# A nanobody against the molybdopterin synthase sulfur carrier subunit

A tryptophan on a helix near the start of the chain is the landmark of this binding site, which also takes in phenylalanines on the strands and the C-terminal tail. The target is the molybdopterin synthase sulfur carrier subunit from Alphaproteobacteria, and the binder is a nanobody.

Target sequence: MKLLYFAWVREKIGQTEENLPLPEGVSTVGGLISWLRARSPGHAAAFADPRLIRCAIGQEFAGLDTPLAGAAEVAFFPPVTGG

Starting nanobody: QVQLQESGGGLVQPGSSLRLSCAASGFTGDYIVDHWVRQAPGKGPEWVSIIMGFLGLTNYATSVKGRFSISRDNPSKTLYLQMNSLRPEDSAVYYCARDDLLLISEEMEGLRFQYRGQGTQVTVSS

Predicted starting complex, target first:
């Protein structure tokens, strides 16, 4: 599973992308965000307030309850209107 | 000096199609987000559509889904809104709006639609 980071999310994490298997016990976008907060100080800072994070799976906007099963790419970026 | 200019509006009958254009100049960046927003007389602004070309994402307001299509020509940097099956309730001034995600900070919460044009009038009446 490929994770893509944009704008201030990318700046806080210090990486453009990561490749990792779906973590054990993680099934939704919200669960993944919670798991990612523990990876580094940058991840903790980027994901401190999930309300300030928007997500896309493939080519569709995704909410916190969206399942991750079968996802090849997950993107994280700042809030935008209509997303 | 970022500039956006809408065109292509007009007076049409219900069921007609129109294609709006938004010419953009002065923009440089890899993370541009474009929107169409409309405002009918006596109403607040209504978001219509978004395109995030760098992620291949589009989305639409429920009221226009299936009838409207947003697109962008990357070489000319021109944004389009194809409007099919127009209804009287689609009558409004239509604005294009643009954000650069690299200019959005966590602390800039109130800076949505960093740039927008003057608008183009669409009137649908029999």
């Amino acid at each position: 599973m490929k994770l893509l980071y944009f704008a201030w999310v990318r700046e806080k994490i210090g990486q453009t992308e990561e490749n990792l298997p779906l973590p054990e016990g993680v099934s939704t976008v919200g669960g993944l965000i919670s798991w990612l907060r523990a990876r580094s100080p940058g991840h903790a800072a980027a994901f401190a307030d999930p309300r300030l994070i928007r997500c896309a799976i493939g080519q569709e906007f995704a909410g916190l309850d969206t399942p991750l099963a079968g996802a090849a790419e997950v993107a994280f970026f700042p809030p935008v209107t209509g997303g | 000096q970022v500039q956006l200019q809408e065109s292509g509006g007009g007076l049409v009958q219900p069921g007609s199609s129109l294609r709006l254009s938004c010419a953009a100049s002065g923009f440089t960046g890899d993370y541009i987000v474009d929107h169409w927003v409309r405002q009918a007389p006596g109403k607040g602004p209504e978001w219509v559509s978004i395109i995030m070309g760098f992620l291949g994402l589009t989305n639409y307001a429920t009221s226009v889904k299936g009838r409207f299509s947003i697109s962008r020509d990357n070489p000319s940097k021109t944004l389009y809104l194809q409007m099919n099956s127009l209804r009287p309730e689609d009558s409004a001034v239509y604005y294009c709006a643009r954000d650069d995600l690299l200019l959005i900070s966590e602390e800039m919460e109130g800076l949505r639609f960093q740039y927008r044009g003057q608008g183009t009038q669409v009137t649908v009446s029999s």

Every structure and effect on binding here is a computed estimate, plausible but not measured. Residues are numbered sequentially along each chain, without an antibody numbering scheme. Each mutant is compared with the parent, meaning the best design so far.

1. E106I, in CDR3, leaves predicted binding about unchanged. Glu106 lies against the target's Trp8 and Leu52 and forms a salt bridge with its Lys12. Isoleucine keeps only Trp8, while the binder's Met52 gains a contact with target Val80, which may offset the loss. The parent keeps its glutamate.

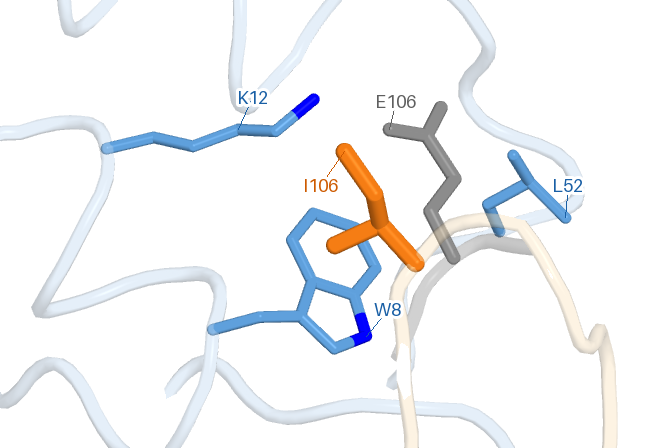
E106I, with the old side chain in gray, the new one in orange, and target Trp8, Lys12 and Leu52 in blue. Dashes in these pictures mark polar contacts in a single prediction; a bond that most other predictions lack is treated as absent in the text.

2. With L101Q, also in CDR3, predicted binding is reduced. Leu101 rests on the target's Pro78, whereas the mutant cannot be placed reliably on the target. A proline ring probably suits a hydrocarbon neighbor better than a polar amide, and leucine stays.

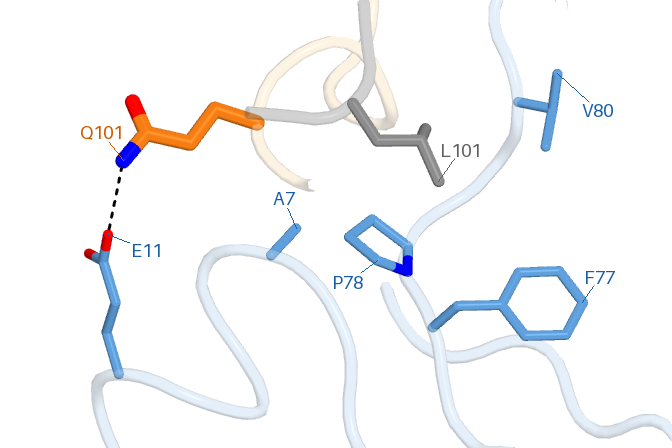
L101Q, shown with target Ala7, Phe77, Pro78 and Val80.

3. R112P makes no real difference to predicted binding. In CDR3, Arg112 only grazes the target's Thr81, and proline makes no consistent contact. There seems to be little to lose here, and the mutation is not kept.

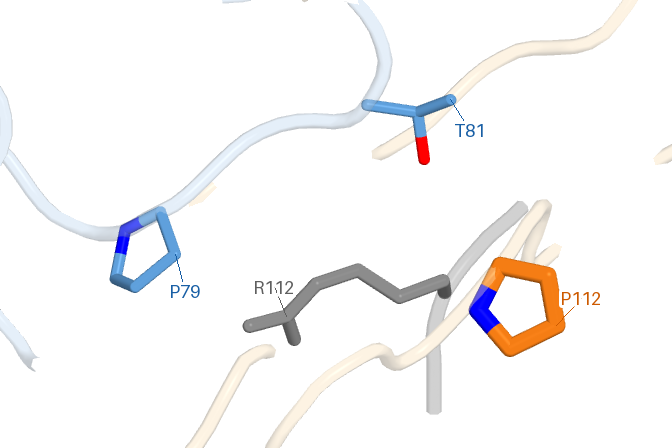
R112P beside target Pro79 and Thr81.

4. R112S leaves predicted binding essentially unchanged. Serine brushes target Thr81 as lightly as arginine does. That such different residues are interchangeable suggests the side chain contributes little. The starting design remains the parent.

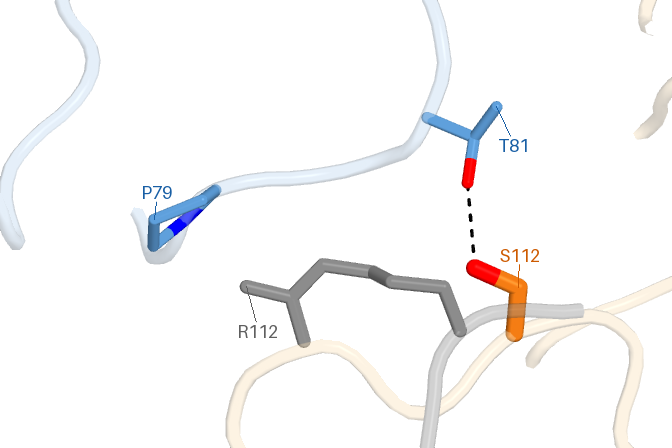
R112S beside target Pro79 and Thr81.

5. With Y31E, in CDR1, predicted binding is greatly improved. Tyr31 touches the target's Phe6 and hydrogen bonds to its Arg10. Glutamate keeps the Phe6 contact, forms a salt bridge with Arg10 and adds a hydrogen bond to the backbone of target Ala7. Elsewhere, the binder's Glu106 settles against target Lys12. The likely advantage is that a carboxylate can both pair with the positive charge and accept a backbone hydrogen bond. This mutant becomes the parent.

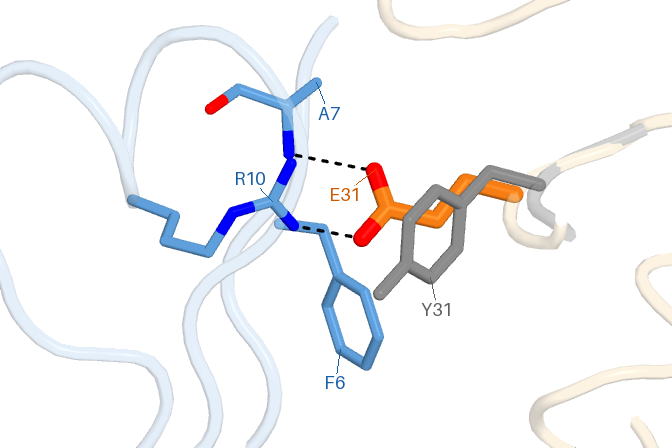
Y31E with target Phe6, Ala7 and Arg10.

6. L57V, in CDR2, improves predicted binding. Leu57 reaches the target's Ala56, Gln59, Glu60, Phe61 and Phe77, and the shorter valine keeps Gln59, Glu60 and Phe61. Lost contacts do not explain a gain, though a compact hydrophobic side chain may fit with less strain. L57V is carried forward alongside Y31E.

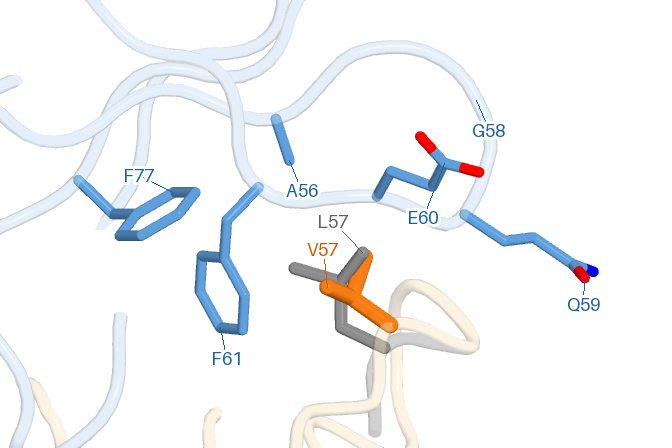
L57V among target Ala56, Gln59, Glu60, Phe61 and Phe77.

7. After I50V, in CDR2, predicted binding is much the same. Ile50 sits against the target's Phe61 and Val80. Valine holds on to Phe61 and exchanges Val80 for Gly82, apparently an even trade. The parent retains isoleucine.

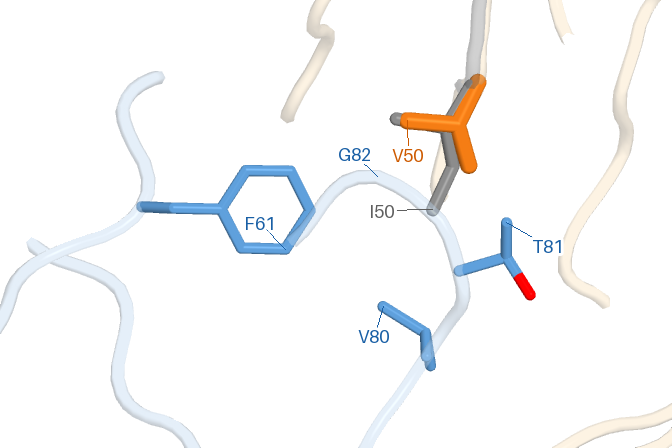
I50V with target Phe61, Val80, Thr81 and Gly82.

8. V57Q sharply reduces predicted binding. Val57 nestles against target Gln59, Glu60 and Phe61, but the mutant has no dependable modelled arrangement from which to read contacts. Glutamine is longer and more polar, and since the similarly sized leucine is tolerated, polarity is the likelier problem. Valine stays.

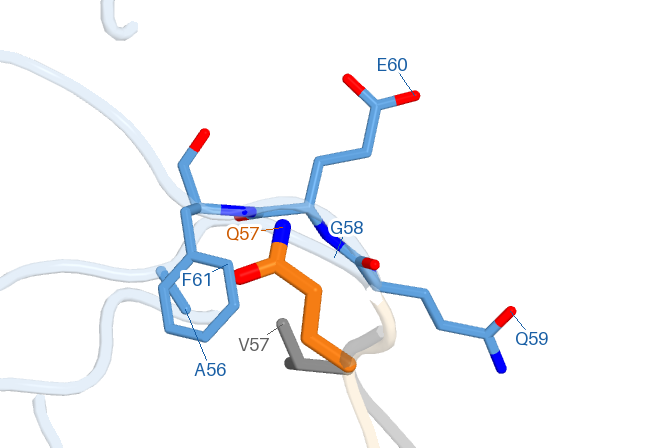
V57Q laid onto the parent's pose, near target Gln59, Glu60 and Phe61.

9. With F54Y, in CDR2, predicted binding is greatly reduced. Both rings contact the target's Phe6, but in the mutant the binder's Leu102 loses touch with target Ala7. The added hydroxyl may be costly in a hydrophobic setting, although the contacts hardly account for so large an effect. The mutation is dropped.

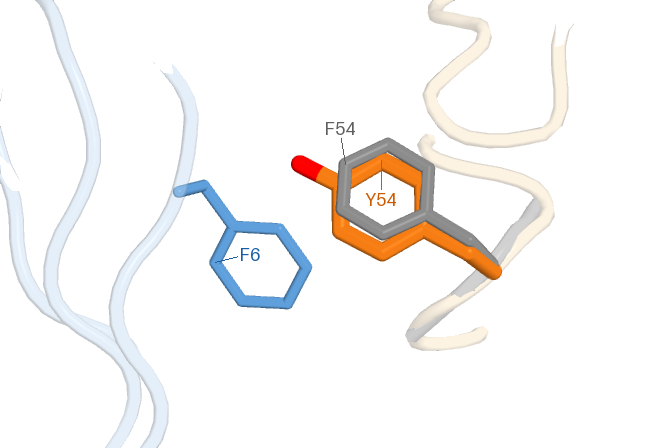
F54Y next to target Phe6.

10. L111H, in CDR3, gives improved predicted binding. Leu111 only skims the target's Thr81, whereas histidine lies against its Val80. The flat ring seems to give this loop a firmer seat on the target's tail. The parent is now Y31E+L57V+L111H.

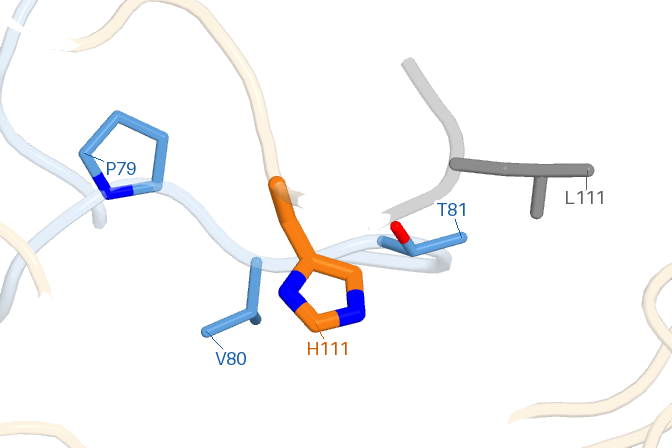
L111H, with the old binder laid onto the new pose, beside target Pro79, Val80 and Thr81.

11. E106I, made on the current parent, reduces predicted binding. Glu106 contacts target Trp8 and pairs with the charge of target Lys12. Isoleucine touches both but cannot form the salt bridge. The same mutation is neutral in the starting design, so the value of that bridge appears to depend on the rest of the interface. Glutamate is retained.

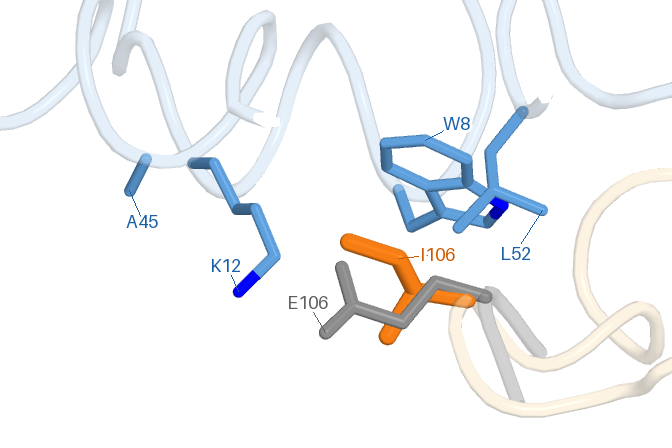
E106I with target Trp8, Lys12, Ala45 and Leu52.

12. When F54Y is made on the current parent, predicted binding is again strongly reduced. Tyrosine still meets target Phe6, as phenylalanine does, and this time the binder's Leu55 loses its contact with target Phe77. A large penalty in both backgrounds points to the hydroxyl itself, and Phe54 stays.

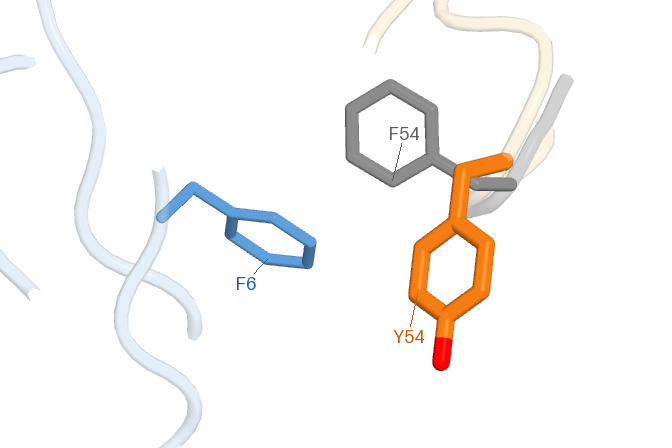
F54Y in the parent carrying His111, with target Phe6.

13. N59I, in CDR2, leaves predicted binding much reduced. Asn59 touches the target's Phe61 and hydrogen bonds to the backbone of its Gly82. The isoleucine side chain cannot make that bond, and the nanobody shifts, setting Ile59 against target Ala56, Gln59, Glu60, Phe61 and Phe77. The binder's Trp47 gains target Phe61, and its Met52 and Val57 gain target Phe6. Meanwhile its Ile50, Met52 and Phe54 lose target Val80, Phe61 and Phe6, respectively. The hydrogen bond probably helps hold the interface in register, and asparagine is kept.

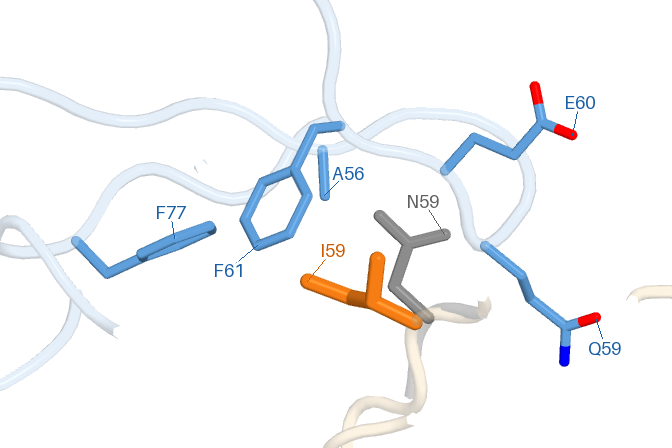
N59I, with the old binder laid onto the new pose, among target Ala56, Gln59, Glu60, Phe61 and Phe77.

14. F54N greatly reduces predicted binding. Asparagine scarcely reaches target Phe6, on which the phenylalanine ring rests. The binder's His35 and Trp47 also lose target Thr81, and its Leu55 loses target Phe77. Together with the tyrosine mutants, this suggests a need for a side chain that is both large and nonpolar. The parent stands.

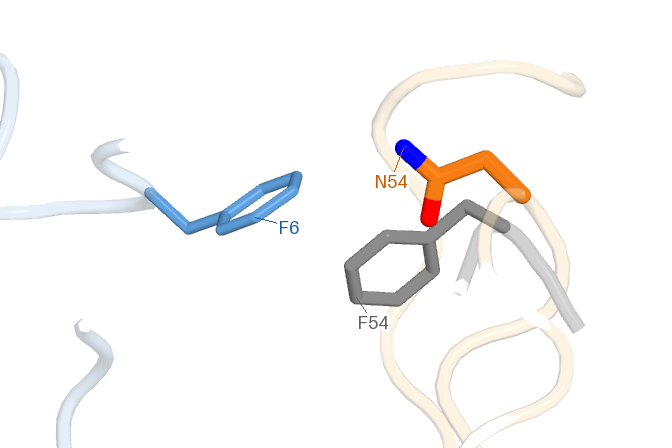
F54N next to target Phe6.

15. With V57T, predicted binding is severely reduced. Threonine keeps valine's contacts with target Gln59 and Glu60 but loses Phe61. The side chains are nearly the same shape, with a hydroxyl replacing a methyl, so polarity beside that ring is the probable cause, as with glutamine. Valine remains.

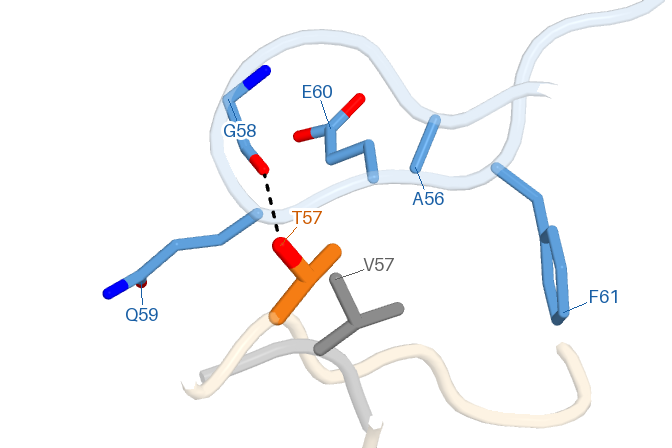
V57T near target Gln59, Glu60 and Phe61.

16. F113Y, in CDR3, reduces predicted binding. Phenylalanine and tyrosine both lean on the target's Thr81, so the contacts leave the difference unexplained. The hydroxyl may give up water without finding a partner. The mutation is not carried forward.

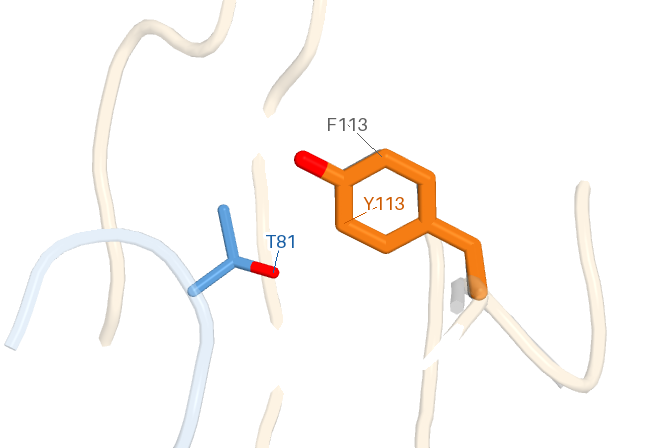
F113Y next to target Thr81.

The best design overall is Y31E+L57V+L111H. Its predicted binding is greatly improved over the start, and its interface is modelled with confidence.

Final nanobody: QVQLQESGGGLVQPGSSLRLSCAASGFTGDEIVDHWVRQAPGKGPEWVSIIMGFLGVTNYATSVKGRFSISRDNPSKTLYLQMNSLRPEDSAVYYCARDDLLLISEEMEGHRFQYRGQGTQVTVSS

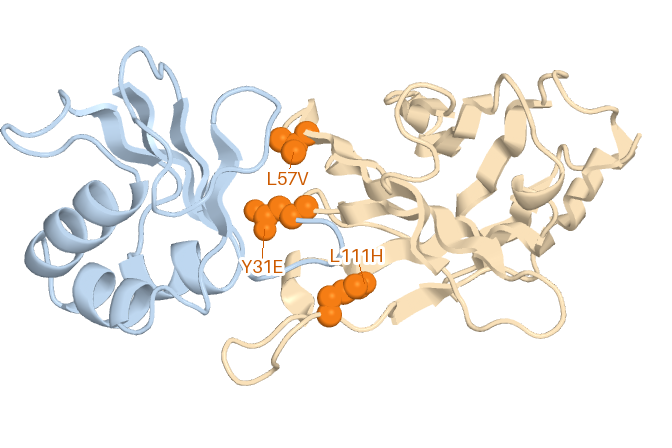
The final complex, with the target in pale blue, the binder in pale orange and the side chains that differ from the start as orange spheres.

What does this target want from a binder? At its helix, the predictions favor acidic partners for the basic residues: binder Glu31 for target Arg10 and the nearby Ala7 backbone and, at least in the final design, binder Glu106 for target Lys12. Over the target's Phe6, Phe61 and Phe77, they favor a hydrophobic CDR2, with phenylalanine at 54 and a compact valine at 57. The binder's Met52 and Leu55 also cover this surface but are untested, and position 50 accepts isoleucine or valine.

Along the target's tail, the predictions favor binder Leu101 on Pro78, His111 on Val80, Phe113 on Thr81, and Asn59 bonded to the backbone of Gly82. Binder position 112 appears permissive. The changes to avoid in the binder are polar side chains at 54, 57 or 101, a hydroxyl on the ring at 54 or 113, and a hydrophobic replacement that removes the hydrogen bond at 59 or the salt bridge at 106.